# Editing an antibody against a Thermoanaerobacter actin-family protein

The target is an actin-family protein from Thermoanaerobacter, possibly just one domain of it.

Target sequence: MINDISPLVVDPGTGTVRCGTGYCSYTHIKVSHVGMLVAAEFYADFVIVNGGYDYISKVYDHAIAMVGTYSLTSFGINKAWEDISGPAYATLEWEGSTIGGYYTTTFRLMIIRWKR

Starting antibody Fv, with heavy chain (HC) and light chain (LC) each numbered sequentially: VH: EVKLHQSGAELVNPGASVKISCKAPGYTFTNDFMEWVKQRPGHGLEWIGEIHPYFGSANYNEKFKDKATFTADTSSNTAYMQLSSLTSDDSAVYYCAKNPEFYWGQGTTVTVSS VL: DIELTQSPSSMYASLGERVTITCKASQDVGGALNWFQQKPGKSPKTLIYHADKLQDGVPSRFSGSGSGQDYSLIISSLEFEDMGIYYCLQDKKLPLTFGGGTKLELK

Predicted complex (target, then binder):
């Protein structure tokens, strides 16, 4: 079973923004979810391009805390550049076991960049 | 391994220009701002400005807007700073540094003869 | 411009002593605060970036803490090689600005 957890609003005030002609570069932006049973976070660097496609340049420094046990399955950029085929996105994915250990559940925390 | 290497020391006449290079292997050069910093005894450290190598776009400290010009060559992973109309006030050690993490170059000493 | 005020401007400390250097920003820098060491005639060496992240190759006796306007660099047990000048640097808002430095000398 896959449990996608929604990221909290990306807060540009947690990192640094640099803008030039036609773009803003975001560095060290925290992507996080804090719930009663599970919390997760990671940091991302990305660029918003005015009149063009956005991209994710780096993801790093993940952390997971949850009731029960967990193991990391993957962490990285799935699609670096937004384009006509889909968004730029990156995923932190892990498996968590309930207390008691009989079931495992897949969790994802994602950052997605898509202009329509 | 991130290791920034700057061009060698310069001894130049007033009114001339110099171009300092900063070769930046060991990371994705196009992703990160390159910072330029001036250091003089008694004046501390001063930020000159920065360039985004992918976009080629620069942000300058207002104090250096008419003094410094940044470029980047993505095929050689090298950033450049040109200093123009040199005066004795431009005699300093100049550093490049990648942002974030701030890996620093070894410095380039510019001496403008009197 | 964001002003960074370091304290103390200089200090003497003994080997093995815990050393704390502070950096106060004139406005909130959101953890975009870096610490570097510079020895005479040498280039800067970054110790801490993003307020509390240890740079590759830097001994674990160094740590950083703080948030908002108030930041600290901590050396848990001073060693002989730790002599030099320590600076803070903020990269939250342009222009990038530096602290005035803290000269650390052994007794």
């Amino acid at each position: 079973m896959i449990n996608d957890i929604s990221p909290l609003v990306v807060d540009p005030g947690t990192g640094t923004v640099r803008c030039g002609t036609g773009y803003c570069s975001y560095t060290h932006i925290k992507v996080s979810h804090v719930g009663m049973l599970v919390a997760a976070e990671f940091y991302a660097d990305f660029v918003i391009v005015n009149g063009g496609y956005d991209y994710i340049s780096k993801v790093y420094d993940h952390a997971i805390a949850m009731v029960g046990t967990y193991s990391l399955t993957s962490f990285g950029i799935n699609k670096a550049w937004e384009d006509i085929s889909g968004p730029a996105y990156a995923t932190l994915e892990w498996e968590g076991s309930t207390i008691g250990g009989y079931y495992t559940t897949t969790f994802r925390l994602m950052i997605i960049r898509w202009k329509r | 391994e991130v290791k920034l290497h700057q061009s060698g020391a310069e001894l130049v006449n007033p009114g001339a220009s110099v171009k300092i290079s900063c070769k930046a292997p060991g990371y994705t050069f196009t992703n990160d701002f390159m910072e330029w910093v001036k250091q003089r005894p008694g004046h501390g450290l001063e930020w000159i400005g920065e360039i985004h190598p992918y976009f080629g776009s620069a942000n300058y400290n207002e104090k250096f807007k008419d003094k410094a010009t940044f470029t980047a060559d993505t095929s050689s992973n090298t950033a450049y700073m040109q200093l123009s109309s040199l005066t004795s006030d431009d005699s300093a050690v100049y550093y490049c540094a990648k942002n974030p993490e701030f890996y620093w170059g070894q410095g380039t000493t510019v001496t403008v003869s009197s | 411009d964001i002003e960074l005020t370091q304290s103390p401007s200089s200090m003497y400390a003994s080997l093995g002593e815990r050393v704390t250097i502070t950096c106060k920003a004139s406005q909130d820098v959101g953890g975009a605060l870096n610490w570097f060491q510079q020895k005479p005639g040498k280039s800067p060496k970054t110790l801490i970036y993003h307020a509390d992240k240890l740079q590759d190759g830097v001994p674990s006796r160094f740590s950083g803490s703080g948030s908002g306007q108030d930041y600290s660099l901590i050396i848990s047990s001073l060693e002989f090689e730790d002599m030099g000048i320590y600076y803070c640097l903020q990269d939250k808002k342009l222009p990038l600005t530096f602290g005035g430095g803290t000269k650390l000398e052994l007794k």

Every structure and binding effect described here is inferred by computation rather than observed in an experiment.

## Step 1: LC Ala51 to Thr

Problem: LC Ala51, in CDR-L2, makes no lasting contact with the target. What happens with the larger, branched threonine?

Solution: The antibody is predicted to bind more weakly, and its placement becomes uncertain. The contacts don't explain why, though threonine may disturb the loop next to LC His50, which touches target His28. The starting design remains the incumbent, our best so far.

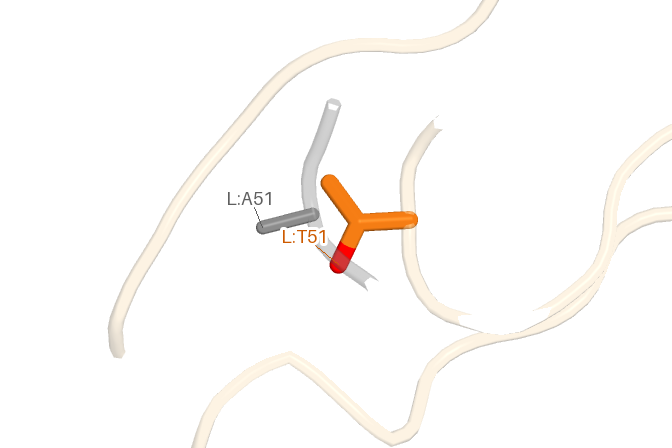
LC Ala51 to Thr, with the old side chain gray and the new one orange; target residues, blue in these close-ups, are too distant to appear here. These views use one predicted model apiece and draw its polar contacts as dashes; the text goes by what most predictions agree on, which may be fewer bonds.

## Step 2: HC Ser57 to Asp

Problem: HC Ser57, in CDR-H2, hydrogen-bonds to target Tyr23. How does a short acidic side chain compare?

Solution: Predicted binding is essentially unchanged. Aspartate rests against target Tyr23 and hydrogen-bonds to the backbone of target Thr21, plausibly an even trade of one polar contact for another. The incumbent keeps its serine.

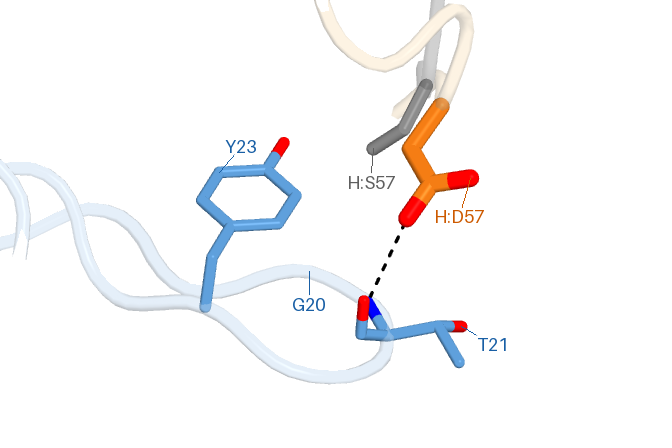
HC Ser57 to Asp, beside target Gly20, Thr21 and Tyr23.

## Step 3: LC Leu96 to Asp

Problem: LC Leu96, in CDR-L3, only grazes target Arg18. What does a negative charge do here?

Solution: This variant is predicted to bind more weakly and is set aside. Aspartate does form a salt bridge with target Arg18, and HC Asn59 gains a hydrogen bond to the backbone of target Cys19, but LC Leu94 loses touch with the arginine. Since HC Glu50 already pairs with that arginine in the incumbent, another acid may not repay the cost of shedding its water.

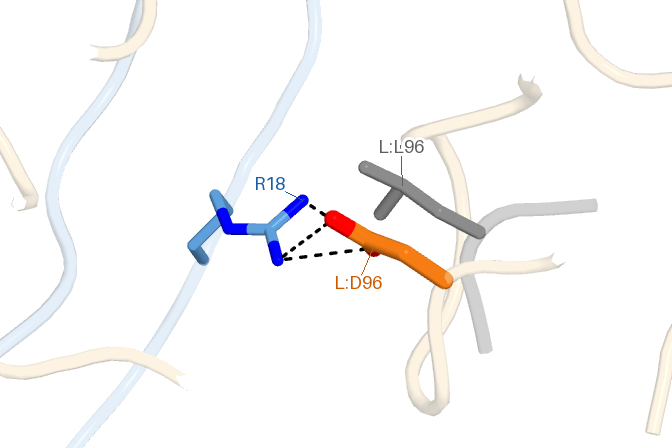
LC Leu96 to Asp, with target Arg18.

## Step 4: HC Tyr54 to Arg

Problem: HC Tyr54, in CDR-H2, lies against target Trp81. What follows from exchanging its ring for a long, positive side chain?

Solution: Tighter binding is predicted, and HC Arg54 joins the incumbent. It keeps the contact with target Trp81 while also touching and hydrogen-bonding to target Tyr55. Arginine's reach and flat, charged tip probably suit these aromatic neighbors. Elsewhere, LC His50 meets target Tyr60, and HC Ser57 now leans on target Tyr23 without its hydrogen bond.

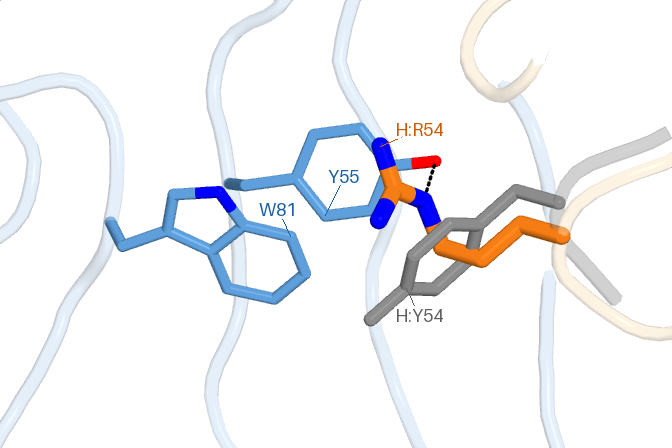
HC Tyr54 to Arg, with target Tyr55 and Trp81.

## Step 5: HC His52 to Ile

Problem: HC His52, also in CDR-H2, sits against target Tyr23. Can a branched hydrocarbon do the same job?

Solution: The edited antibody is predicted to bind far more weakly, so histidine stays. No reliable arrangement of the complex emerges, leaving the cause uncertain. Histidine's flat, polar ring may fit against the tyrosine in a way isoleucine cannot.

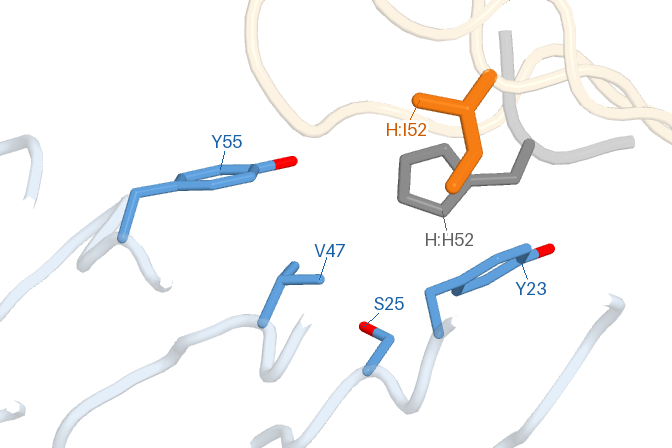
HC His52 to Ile, near target Tyr23, Ser25, Val47 and Tyr55.

## Step 6: HC Ser57 to Trp

Problem: In the incumbent, HC Ser57 touches target Tyr23. How does the much larger tryptophan fare?

Solution: It is predicted to bind more weakly and is not kept. Tryptophan reaches target Tyr23, Val47 and Val49, but HC His52 loses target Tyr23, and HC Phe55 loses both Tyr23 and Val49. The big ring seems to displace its own neighbors. HC Asn31 gains hydrogen bonds, while HC Asp32 comes close to the like-charged target Asp45.

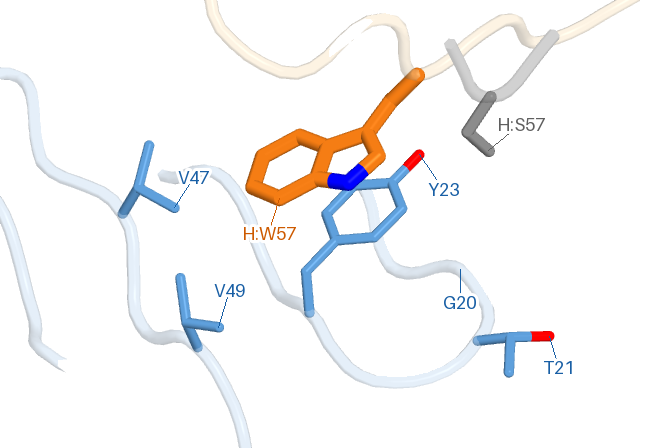
HC Ser57 to Trp, with target Tyr23, Val47 and Val49.

## Step 7: HC Ser57 to Tyr

Problem: Tyrosine offers a hydroxyl, as serine does, but carries it on a ring. What does that mean for HC Ser57's spot beside target Tyr23?

Solution: Predicted binding is much weaker, and the antibody has no dependable placement. With aspartate tolerated and both aromatics disfavored, this position appears to need a small side chain. Serine remains.

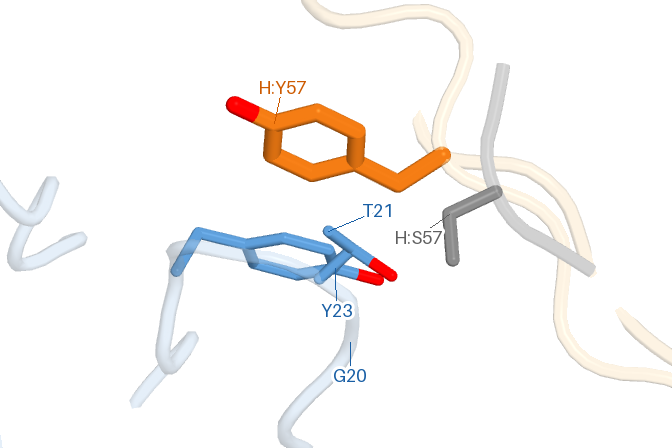
HC Ser57 to Tyr, near target Gly20, Thr21 and Tyr23.

## Step 8: HC Phe55 to Ile

Problem: HC Phe55, in CDR-H2, covers target Tyr23, Val47 and Val49. Is isoleucine, also hydrophobic, an equivalent?

Solution: The variant is predicted to bind far more weakly, and the incumbent stands. Isoleucine retains only target Val49, and the antibody shifts. Some new contacts form, but HC Phe33 leaves target Arg18 and HC His52 leaves target Tyr23. The broad phenylalanine ring probably helps hold the whole interface in register.

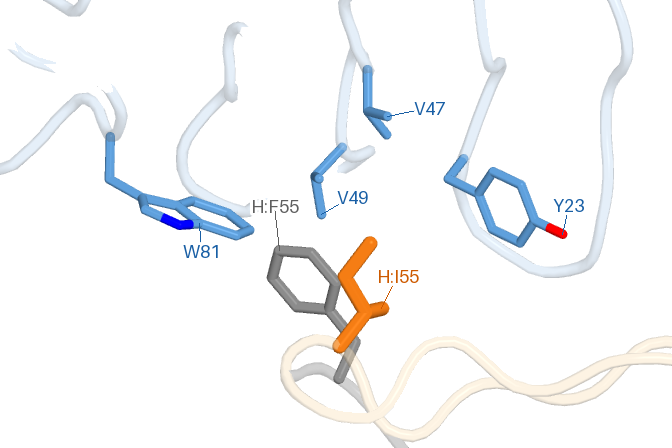
HC Phe55 to Ile, with the old binder laid onto the new pose, beside target Tyr23, Val47, Val49 and Trp81.

## Step 9: LC His50 to Leu

Problem: LC His50, in CDR-L2, hydrogen-bonds to target His28 and nestles against both it and target Tyr60. What changes with a nonpolar leucine?

Solution: Much weaker binding is predicted, so the edit is dropped. Leucine still touches target His28, but cannot hydrogen-bond to it and no longer meets target Tyr60. The site likely rewards a ring with polar atoms.

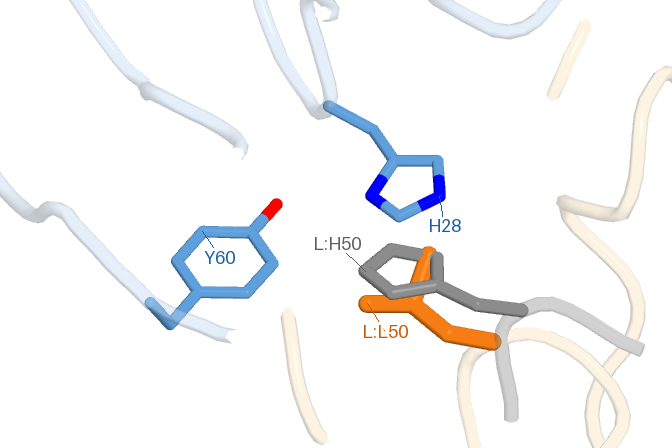
LC His50 to Leu, with target His28 and Tyr60.

## Step 10: LC Gly31 to Thr

Problem: LC Gly31, in CDR-L1, has no side chain and no persistent target contact. What does threonine do in its place?

Solution: The antibody is predicted to bind far more tightly, and the incumbent now carries LC Thr31 alongside HC Arg54. The new residue hydrogen-bonds to the backbone of target Thr14 through both its backbone and its side chain. It also touches and hydrogen-bonds to target His28. A compact hydroxyl side chain seems well sized to link these target loops, and replacing glycine may steady CDR-L1.

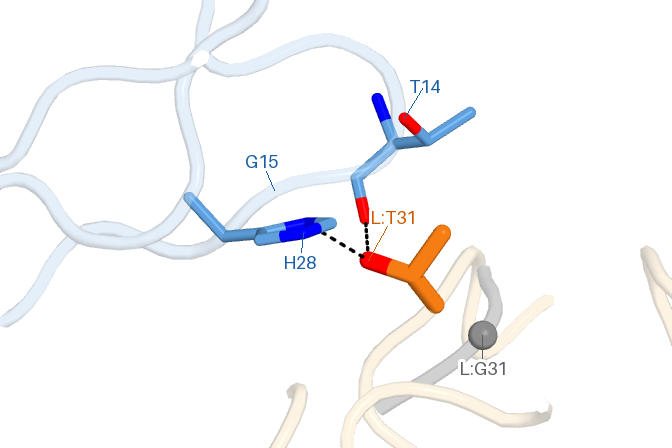
LC Gly31 to Thr, with target Thr14, Gly15 and His28.

## Step 11: LC Thr31 to Trp

Problem: LC Thr31 now hydrogen-bonds to target Thr14 and His28. How does tryptophan's larger surface compare?

Solution: This version is predicted to bind much more weakly, and threonine stays. Tryptophan touches both target residues and still hydrogen-bonds to Thr14, but the bond to His28 disappears. HC Pro100 also parts from target Thr27. A close polar fit appears to matter more here than bulk.

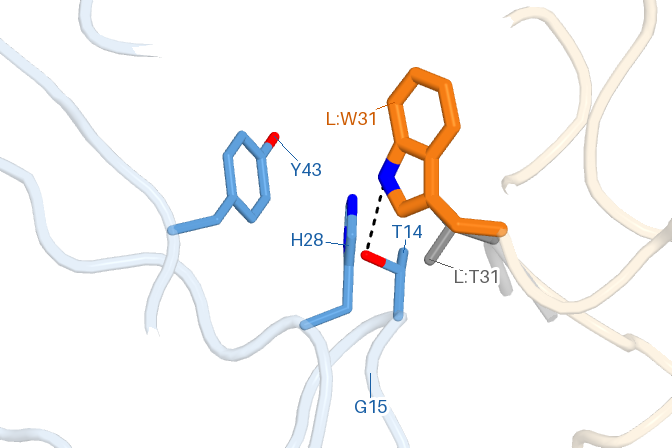
LC Thr31 to Trp, among target Thr14, Gly15, His28 and Tyr43.

## Step 12: HC Phe29 to Tyr

Problem: HC Phe29, in CDR-H1, has no regular contact with the target. Does adding a hydroxyl matter?

Solution: The prediction is weaker binding, so phenylalanine is retained. Tyrosine makes no steady target contact either, but nearby HC Asn31 loses its contact with target Ser57. Residues here often point inward to support the loop, so the hydroxyl may act indirectly by altering its shape.

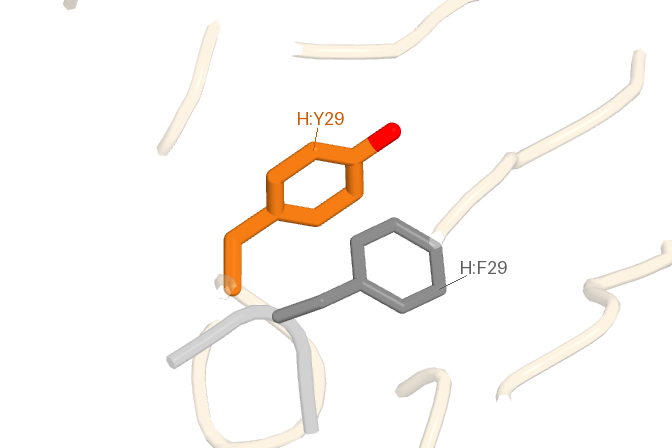
HC Phe29 to Tyr, with no target residue close enough to draw.

## Step 13: HC Phe55 to Leu

Problem: Leucine branches farther from the backbone than isoleucine. How does it handle HC Phe55's patch of target Tyr23, Val47 and Val49?

Solution: It is predicted to bind far more weakly and is discarded. Leucine keeps target Tyr23 but misses both valines, while HC His52 loses target Tyr23 and HC Pro100 loses target Thr27. HC Asp32 gains a salt bridge to target Lys58 but also nears target Asp45. Like isoleucine, leucine seems unable to span the patch.

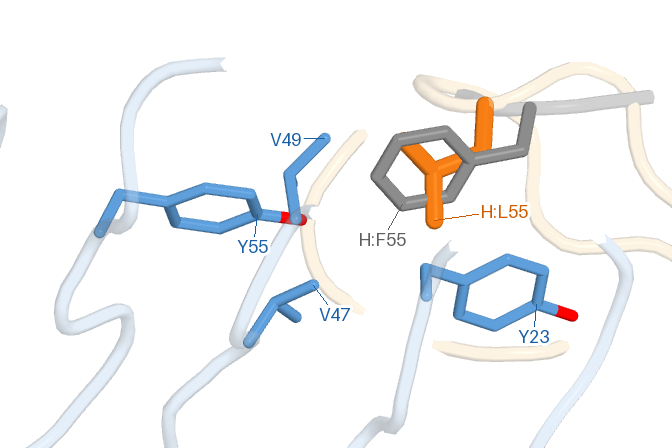
HC Phe55 to Leu, with target Tyr23, Val47, Val49 and Tyr55.

## Step 14: HC Phe55 to Ala

Problem: Alanine removes the ring that HC Phe55 lays across target Tyr23, Val47 and Val49. How does the interface respond?

Solution: Binding is predicted to be far weaker, with no trustworthy model of the complex. All the substitutions tried here suggest that the patch needs the ring's breadth. The incumbent keeps phenylalanine.

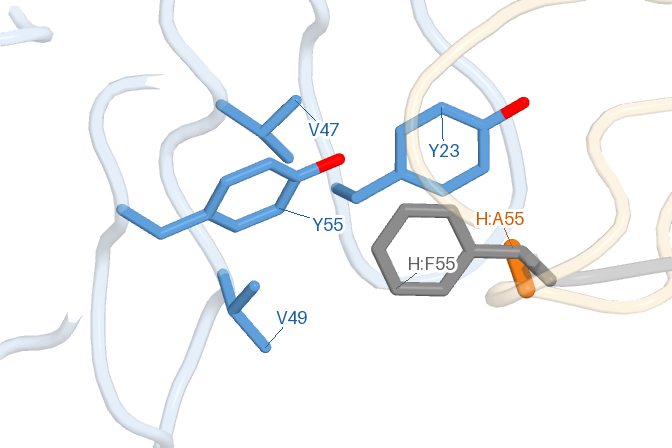
HC Phe55 to Ala, near target Tyr23, Val47, Val49 and Tyr55.

## Step 15: LC Lys92 to His

Problem: LC Lys92, in CDR-L3, hydrogen-bonds to the backbone of target Gly13 and Gly15. What happens with histidine, another hydrogen-bond donor?

Solution: The variant is predicted to bind more weakly, and lysine stays. Histidine keeps the bond to target Gly15 but loses Gly13, probably because it is shorter and less flexible.

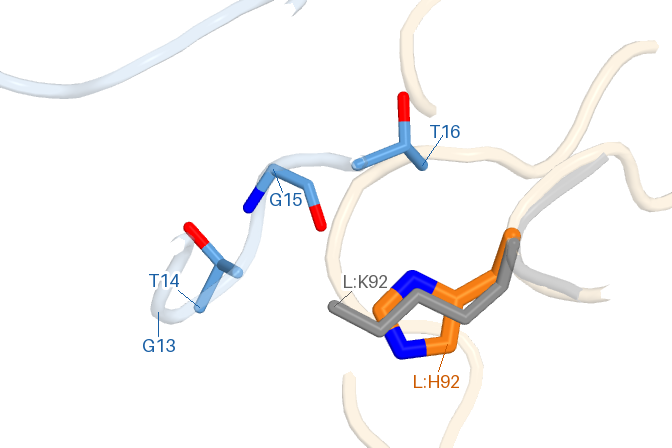
LC Lys92 to His, beside target Gly13, Thr14, Gly15 and Thr16.

## The resulting design

The best design carries HC Tyr54 to Arg and LC Gly31 to Thr. It is predicted to bind far more tightly than the starting antibody, with a confidently modelled interface.

Final sequence: VH: EVKLHQSGAELVNPGASVKISCKAPGYTFTNDFMEWVKQRPGHGLEWIGEIHPRFGSANYNEKFKDKATFTADTSSNTAYMQLSSLTSDDSAVYYCAKNPEFYWGQGTTVTVSS VL: DIELTQSPSSMYASLGERVTITCKASQDVGTALNWFQQKPGKSPKTLIYHADKLQDGVPSRFSGSGSGQDYSLIISSLEFEDMGIYYCLQDKKLPLTFGGGTKLELK

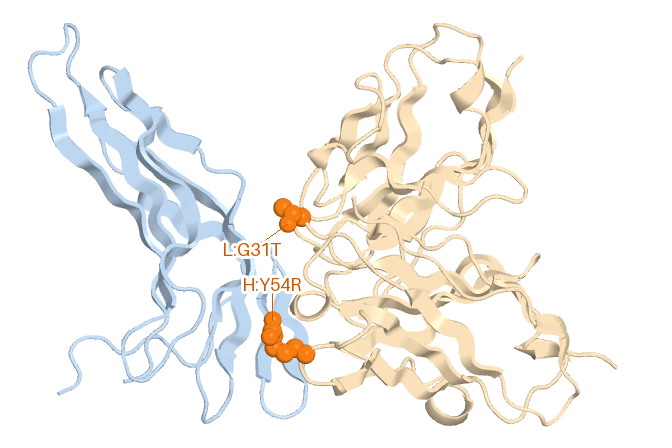
The whole final complex, with the target pale blue, the binder pale orange and the side chains that differ from the start as orange spheres.

## What this target wants from a binder

On the heavy chain, the predictions favor a broad ring at HC Phe55 across target Tyr23, Val47 and Val49, supported by HC His52 and a small residue at HC position 57. HC Arg54 suits target Tyr55 and Trp81.

On the light chain, they favor well-fitted hydrogen-bonding groups: compact LC Thr31 between target Thr14 and His28, LC His50 against target His28 and Tyr60, and long LC Lys92 reaching the backbone of target Gly13 and Gly15.

Modelled salt bridges complete the interface, though these binder positions were not varied. HC Glu35 and Glu50 pair with target Arg18, HC Glu101 with target Lys58, and LC Lys53 with target Asp61.

The predictions argue against aliphatic replacements for HC His52, HC Phe55 or LC His50, bulky aromatics at HC position 57 or LC position 31, and an extra acid at LC position 96. They also favor leaving HC Phe29 and LC Ala51 as they are, even though neither steadily touches the target.